A proline in an exposed loop is the most distinctive residue of this site on flavoredoxin from an unclassified Actinomycetota bacterium. Its nonpolar ring lies among threonines and alanines, with several acidic side chains nearby. The starting design was a helical minibinder of 65 residues. All structures and binding effects described here came from computation, and none was measured in an experiment.

Target sequence: MKIERKPSTALLPAPVVLLSVAGLDKDKSNIITLAWAGTVCSDPPMLSVAIRPTRHSHRLVDAAREFVVNVPRADQLTEVDLAGVWSGAEHDKFAELGFTATPASRVAAPLIEECPINIECVVRHQLALGAHDLYLAEIVAVQYDEDVLDARGRVQTRELAPVAYMEGEYWSLGRRIGIYGGAAKASGRR

Starting binder: MSERDRRILERAEAFVERALEQAKAKSPKTRRRVKRRSKRYLRYLRARIAKGDPNLDRLFDARAR

Predicted starting complex, target first:
């Protein structure tokens, strides 16, 4: 039996990311934790992030039109939570969270060096939706820590330890339970 | 090269210098990685300067210099 609920944001889980963006004028570069992010296109490679217009980082992204999406490890949870709760107007988040700002390769925004994946993004479209603005961004470079790549340069997904968000809670991943296409191959339904 | 262009490059070079200094405390691999990436970063900024990007000089932590 199903129970009908009001329209609500029920797409769970969401990935947890740290968005870093260049400072504007006298503002320092900032970090914000986002969970409403997703891959939206493979060619050109694109992702989306949704940011409330009331957040300090929203003003910085509007001006810069560039940012980095940093994928944290689960052992960075304290920094992830504080980066989401704090305002960049009141905190120097790189300094206070012990994150190292380093140069990107194709954007002016800094990387968070301590994150195993850094995704350099240029805004292509922006939509005002209501409580959030949606930024659609082209991925112009991706940096990986060498520790998460194998000798052949493939991503070792077990080394990532990403964070998921649902219902006000942060979750680590459990065990891998399958590979894309594996059920079709095993069942003979190719 | 304009005074604006000079200021942009000075801020970018100062940022690179800070990043390389911080990388000394980590590992030789991290230092090499930051150095390689910093070369691409400076090339990228020079290209934006050549195109006359009107807001570029506002995008750095000016006080970090």
């Amino acid at each position: 039996m199903k129970i009908e609920r009001k329209p609500s944001t029920a797409l769970l889980p969401a990935p947890v990311v740290l968005l870093s963006v260049a400072g504007l004028d006298k503002d320092k570069s900032n970090i914000i934790t986002l969970a409403w992010a997703g891959t939206v296109c493979s060619d050109p490679p694109m992702l989306s992030v949704a940011i409330r217009p009331t957040r300090h980082s929203h003003r910085l992204v509007d001006a810069a039109r560039e940012f980095v999406v940093n994928v944290p490890r689960a052992d960075q949870l304290t920094e992830v939570d504080l980066a989401g709760v704090w305002s960049g107007a009141e905190h120097d988040k790189f300094a206070e969270l012990g994150f190292t700002a380093t140069p990107a390769s194709r954007v002016a925004a800094p990387l968070i060096e301590e994150c195993p994946i850094n995704i350099e993004c240029v805004v292509r479209h922006q939509l005002a939706l209501g409580a959030h603005d949606l930024y659609l961004a082209e991925i112009v470079a991706v940096q990986y820590d060498e520790d998460v790549l194998d000798a052949r340069g493939r991503v070792q997904t077990r080394e990532l330890a990403p964070v998921a968000y649902m219902e006000g809670e942060y979750w680590s991943l459990g065990r891998r339970i399958g590979i894309y296409g594996g059920a079709a191959k095993a069942s003979g339904r190719r | 090269m304009s005074e604006r262009d000079r200021r942009i490059l000075e801020r970018a070079e100062a940022f690179v210098e800070r990043a390389l200094e911080q990388a000394k405390a980590k590992s030789p691999k991290t230092r090499r990685r930051v150095k390689r990436r910093s070369k691409r970063y400076l090339r990228y900024l020079r290209a934006r300067i050549a195109k006359g990007d009107p807001n570029l000089d506002r995008l750095f932590d000016a006080r970090a210099r």

That proline is the target's Pro103. At the start, the binder's Phe15 and Ala19, in helix 1, lay against it and Thr102, while Arg37 and Tyr41 approached from helix 2. Farther along helix 2, Tyr44 and Arg48 reached the target's Glu66. Each round made several substitutions in the incumbent, the best design so far, and was judged against it.

Round 1 introduced Ala19Leu and Tyr44Leu, and predicted affinity fell sharply. The binder's Ala19 had rested on the target's Thr102 and Pro103, while Tyr44 had hydrogen-bonded to Glu66 and leaned on Arg106 and Val107. The variant could not be placed reliably, so its contacts are unknown. Leucine may have been too bulky at 19, and it had no hydroxyl to offer at 44.

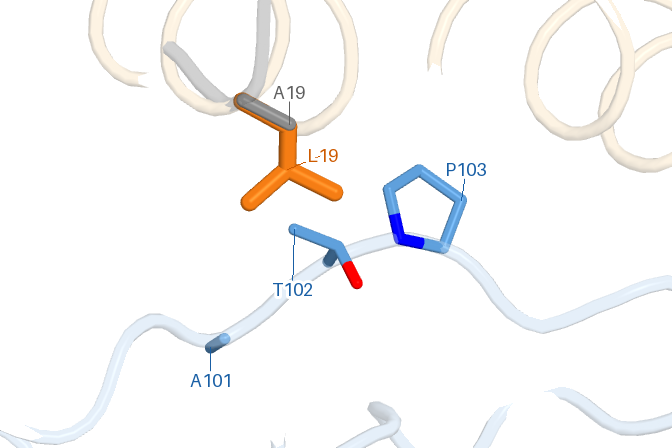
Ala19Leu, overlaid on the earlier pose beside target Ala101, Thr102 and Pro103, with the old side chain gray, the new one orange and target residues blue. In every panel, a dashed line is a polar contact in that particular model; the text goes by what most predictions agree on, which may be fewer bonds.

In round 2, Thr30Leu and Tyr41Phe were computed to be favorable, and both were carried forward. These helix 2 positions kept their target partners: Glu113 for Leu30, and Pro103, Ala104 and Ala108 for Phe41. The binder's Lys26 also gained a hydrogen bond to the target's Thr100. A ring without a hydroxyl plausibly suited that nonpolar patch, and leucine favors a helix more than threonine does, but their contributions could not be separated.

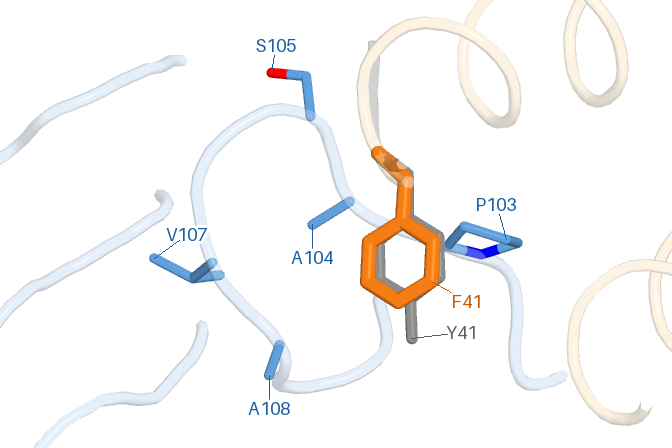
Tyr41Phe with target Pro103, Ala104 and Ala108.

Round 3 paired Leu30Ala with Leu59Gln and was predicted to destabilize the complex. Alanine no longer reached the target's Glu113. Gln59, in a binder loop, retained the contact with Ala64 and added Ala22, though a polar amide may be a poor match for alanines. The hydrogen bond from the binder's Lys26 to Thr100 also disappeared, and new contacts from Arg58 to the target's Leu24 and Asp25 evidently did not compensate.

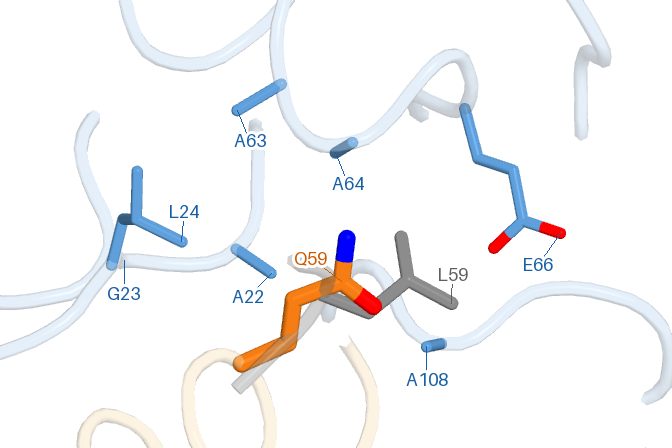
Leu59Gln with target Ala22, Leu24, Ala64 and Ala108.

With Gln22Ala, Pro28Glu and Asn55Met in round 4, predicted affinity rose greatly, and all three entered the incumbent. In helix 3, Asn55 had only grazed the target's Arg65, whereas Met55 settled against Leu24 and Ala63, a natural setting for a flexible hydrophobic chain. The binder's Arg58 engaged Leu24 and Asp25, including a hydrogen bond between backbones. Ala22 largely withdrew from the target's Thr100. Position 28 had no lasting target contact in either form, though removing proline may have changed the start of helix 2. The new helix 3 contacts offered an attractive explanation, but no substitution was tested alone.

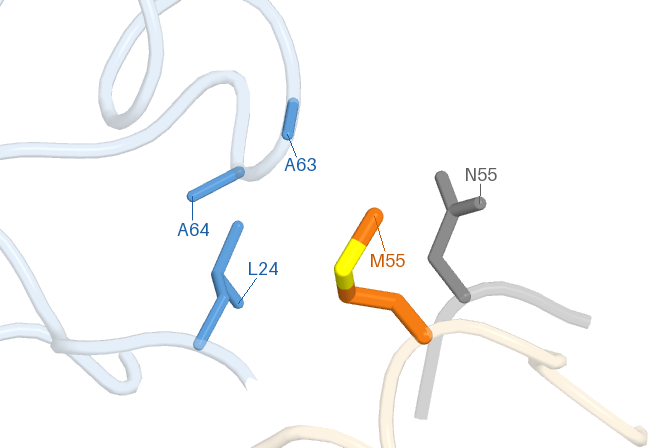
Asn55Met with target Leu24, Ala63 and Ala64, the old binder overlaid on the new pose.

Round 5 brought Tyr44Asp and Arg63Ala, which were computed to be unfavorable. Asp44 formed a salt bridge with the target's Arg106 but gave up tyrosine's hydrogen bond to Glu66 and its contact with Val107. The binder's loop position 63 went from no stable contact to brushing Leu24 and Asp25, and Met55 left Leu24 and Ala63 of the target. The new ion pair apparently did not repay those losses.

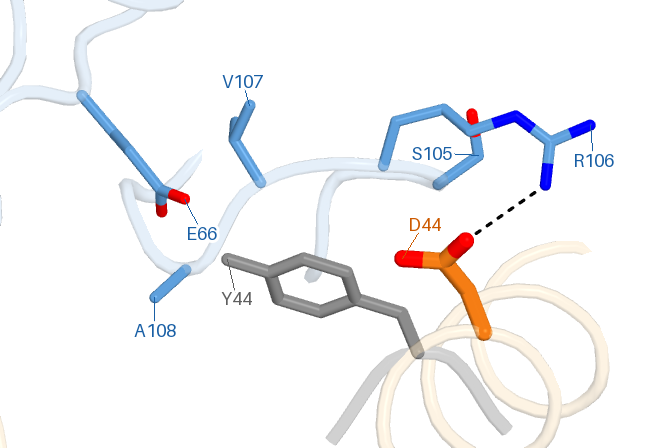
Tyr44Asp with target Glu66, Arg106 and Val107.

Ala19Trp and Met55Phe, in round 6, were predicted to destabilize the complex severely. Trp19 touched the target's Pro103 but not Thr102, and the neighboring binder residue Phe15 lost Ala101, Thr102 and Pro103. This suggested that the large indole had pushed helix 1 off the loop. Phe55 kept the target's Ala63 but missed Leu24, perhaps because a rigid ring adapted less readily than methionine.

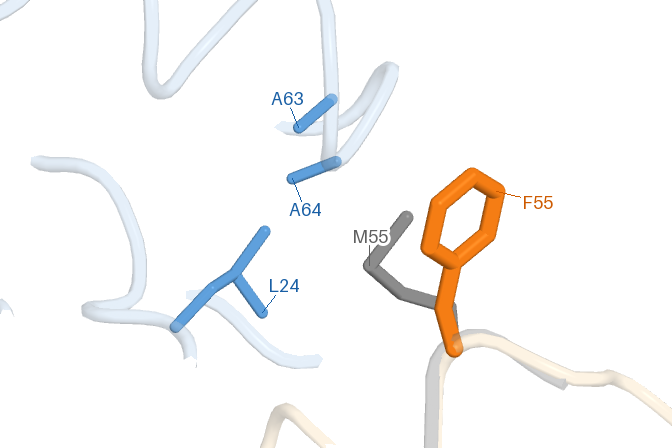
Met55Phe with target Leu24, Ala63 and Ala64.

Round 7 combined Phe15Tyr, Ala19Glu and Arg40Gln, and predicted affinity dropped steeply. Positions 15 and 19 each retained only Pro103 among their target partners, and the binder's Phe41 came away from Pro103 and Ala104. Gln40 met the target's Ser105 just as arginine had. The likelier trouble was therefore in helix 1, where a hydroxyl and a carboxylate had been added to a close, largely nonpolar contact.

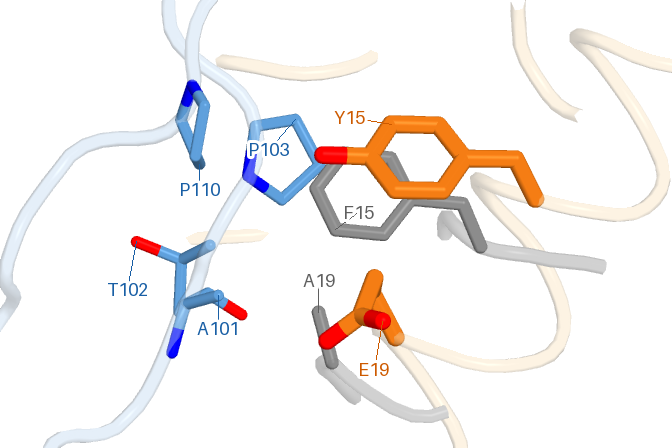
Phe15Tyr and Ala19Glu with target Ala101, Thr102, Pro103 and Pro110.

In round 8, Tyr44Asp and Met55Glu were computed to be highly unfavorable. Neither new carboxylate held on to the target, so the contacts of Tyr44 around Glu66 and of Met55 with Leu24 and Ala63 vanished. The binder shifted, also separating its Ala19 from Pro103 and its Lys29 from Glu146. Aspartate's salt bridge from round 5 did not recur, and glutamate was probably ill suited to methionine's hydrophobic patch.

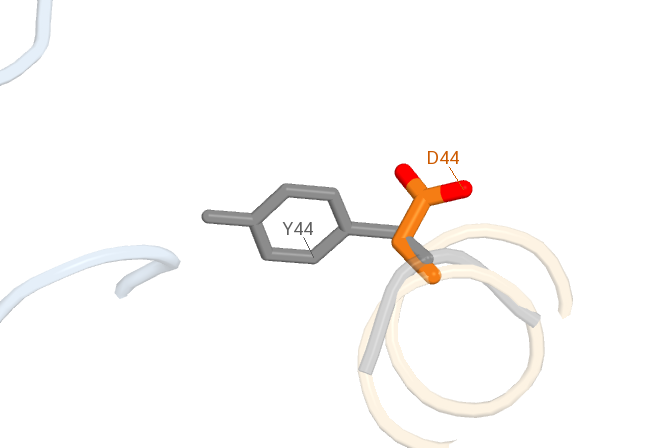
Tyr44Asp, with the old binder overlaid on the new pose and no target residue near enough to draw.

Round 9 tried Lys29Asp, Arg37Asn and Arg48Glu, with a large fall in predicted affinity. The three basic residues of helix 2 had formed salt bridges with the target's Glu146, Glu113 and Glu66, respectively, and all were broken. Asn37 still hydrogen-bonded to the Pro103 backbone and made a hydrogen bond to Gln143, but lost arginine's bond to Thr102 and its reach over Ala104, Ser105 and Leu111. Placing acids opposite glutamates probably added repulsion.

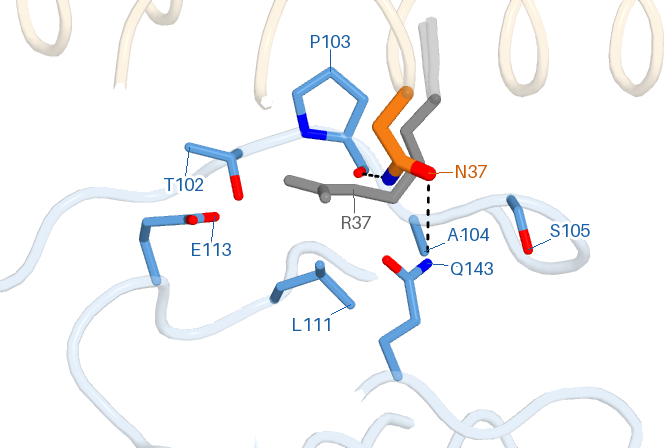
Arg37Asn with target Thr102, Pro103, Glu113 and Gln143.

The substitutions of round 10, Arg33Ala and Val34Gly, were predicted to destabilize the complex markedly. Arg33 had only skimmed the target's Glu146, and alanine made no persistent contact. Val34 had sat against Thr102, while glycine merely brushed Pro103. The binder's distant Met55 also lost its patch. The local changes seemed small for such an outcome, so glycine may additionally have loosened helix 2.

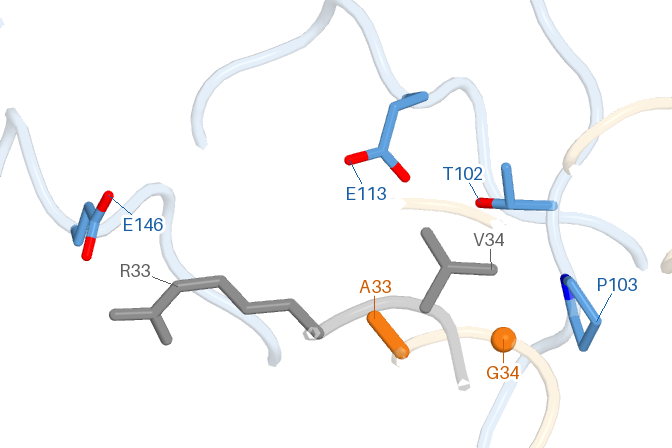
Val34Gly and Arg33Ala with target Thr102, Pro103, Glu113 and Glu146.

For round 11, Phe15Thr and Phe41Lys were computed to be strongly unfavorable. The two rings had met the target's Pro103 from different helices, with Phe15 also covering Ala101 and Thr102, and Phe41 covering Ala104. No dependable binding arrangement emerged for the variant. Aromatic faces stack well on proline, and a small polar residue and a charged one presumably could not replace them.

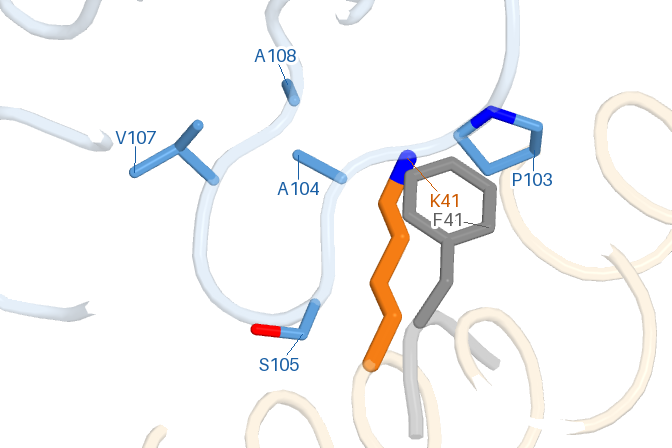
Phe41Lys with target Pro103, Ala104 and Ala108.

Predicted affinity fell in round 12, which introduced Lys29Leu, Arg58Phe and Leu59Phe. Leu29 forfeited the salt bridge to the target's Glu146. Phe58 touched Leu24 and Ala63 but lost arginine's salt bridge and backbone hydrogen bond to Asp25. Phe59 kept Ala108 and exchanged Leu24 for Ala22 and Ala64. The binder's Met55 lost Leu24 and Ala63, so the rings may have displaced existing packing more than they added to it.

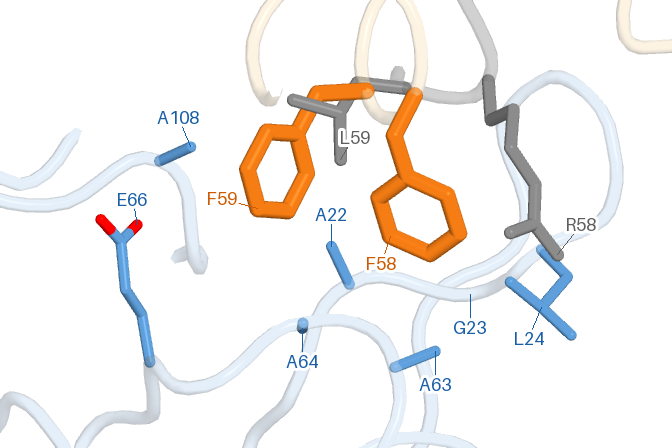
Leu59Phe and Arg58Phe with target Ala22, Leu24, Ala63, Ala64 and Ala108.

Round 13 made Arg40Tyr, Tyr44Val and Asp61Trp, and predicted affinity was essentially unchanged, so the incumbent stayed. Tyr40 preserved the contact with the target's Ser105. Val44 kept Arg106 but lost Glu66 and Val107. In the binder's loop, Asp61 had been unengaged, whereas Trp61 hydrogen-bonded to the backbone of Ala108, and Phe60 gained a backbone hydrogen bond to Gly23. Either these gains offset the losses, or the hydrogen bond from Tyr44 mattered little.

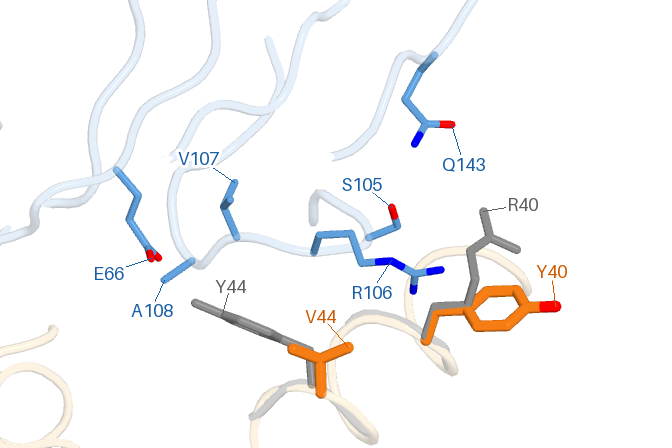
Tyr44Val and Arg40Tyr with target Glu66, Ser105, Arg106 and Val107.

Ala19Leu, Tyr44Trp and Leu59His made up round 14 and were predicted to destabilize the complex greatly. The binder adopted a different orientation. Leu19 touched the target's Ala101 and Pro103 but left Thr102, Trp44 retained only Arg106, and His59 traded Leu24 and Ala108 for glancing contacts with Arg65 and Arg124. Crowding at position 19 again seemed plausible, although the rearrangement obscured individual effects.

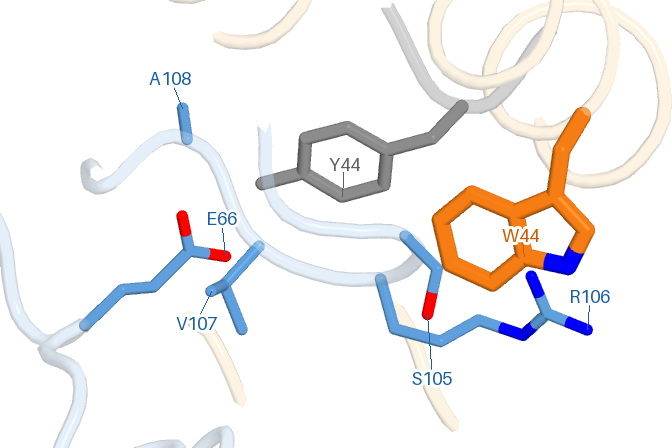
Tyr44Trp with target Glu66, Arg106 and Val107.

In round 15, Arg33Phe and Arg37Phe sent predicted affinity sharply down. The variant's placement was too uncertain to assign contacts. Arg33 had been marginal at the interface, but Arg37 had bonded to the target's Thr102, the Pro103 backbone and Glu113. Phenylalanine could supply neither the hydrogen bonds nor the charge, making position 37 the more likely cause.

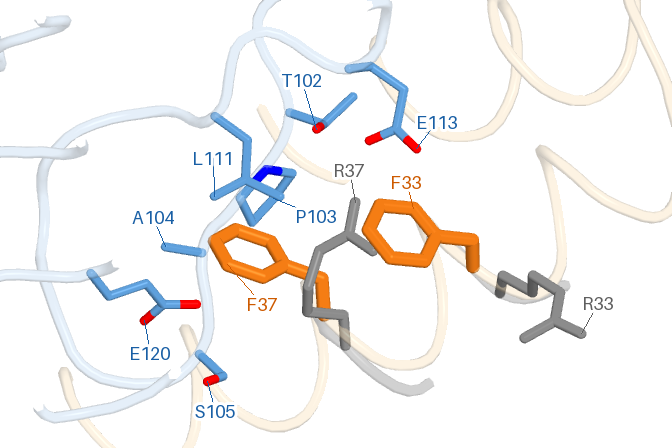
Arg37Phe and Arg33Phe, overlaid on the earlier pose, with target Thr102, Pro103, Leu111 and Glu113.

Round 16 joined Phe15Val, Lys26Phe and Arg58Phe, a set computed to be very unfavorable. No trustworthy complex was obtained. Valine offered less surface than the ring that had covered the target's Ala101 to Pro103. Phenylalanine could not reproduce the polar bonds from Lys26 to Thr100 and Glu114, or the salt bridge from Arg58 to Asp25. Separate anchors were probably weakened together.

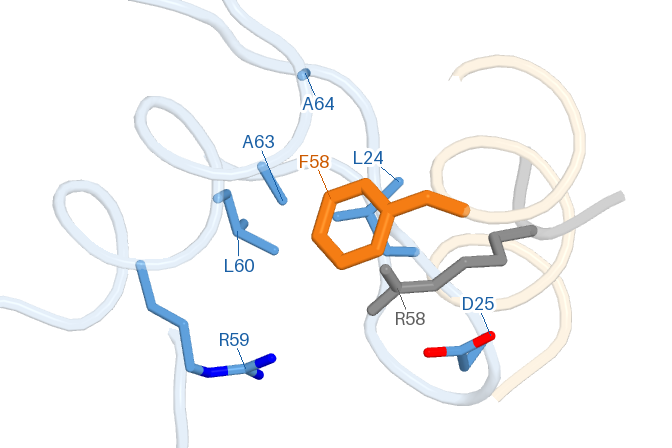
Arg58Phe, overlaid on the earlier pose, with target Leu24, Asp25 and Ala63.

The best design was therefore the incumbent from round 4, carrying Gln22Ala, Pro28Glu, Thr30Leu, Tyr41Phe and Asn55Met. Its interface was modelled with confidence, and its predicted affinity stood far above that of the starting binder.

Final binder: MSERDRRILERAEAFVERALEAAKAKSEKLRRRVKRRSKRFLRYLRARIAKGDPMLDRLFDARAR

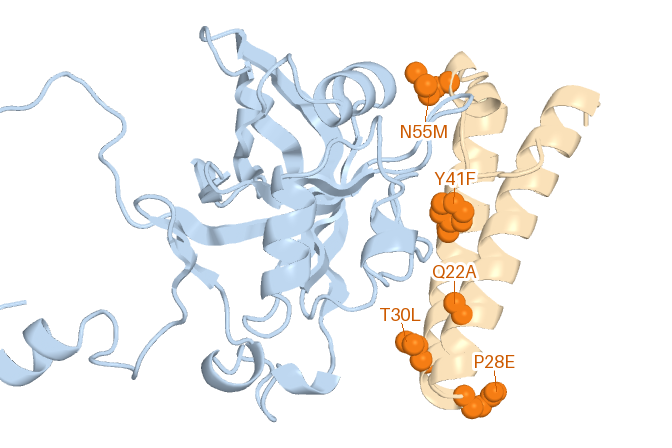
The whole final complex, with the target pale blue, the binder pale orange and the side chains that differ from the start as orange spheres.

Because substitutions always came in groups, the preferences at single positions remained inferences. Around the target's Thr102 and Pro103, the predictions favored a close nonpolar fit from the binder: phenylalanines at 15 and 41, a small alanine at 19 and valine at 34. They favored arginine at 37, bonding to that loop and Glu113, with Leu30 alongside. The binder's basic Lys26, Lys29, Arg48 and Arg58 matched the target's Glu114, Glu146, Glu66 and Asp25, respectively. A second hydrophobic patch, around the target's Leu24, suited Met55 and Leu59. Tyrosine served at binder position 44, although valine there and tyrosine at 40 were tolerated alongside Trp61.

The predictions argued against enlarging binder position 19, shrinking the ring at 15, putting charge on the nonpolar patches, introducing acid at 44 or glycine into helix 2, and replacing the basic residues that faced the target's carboxylates.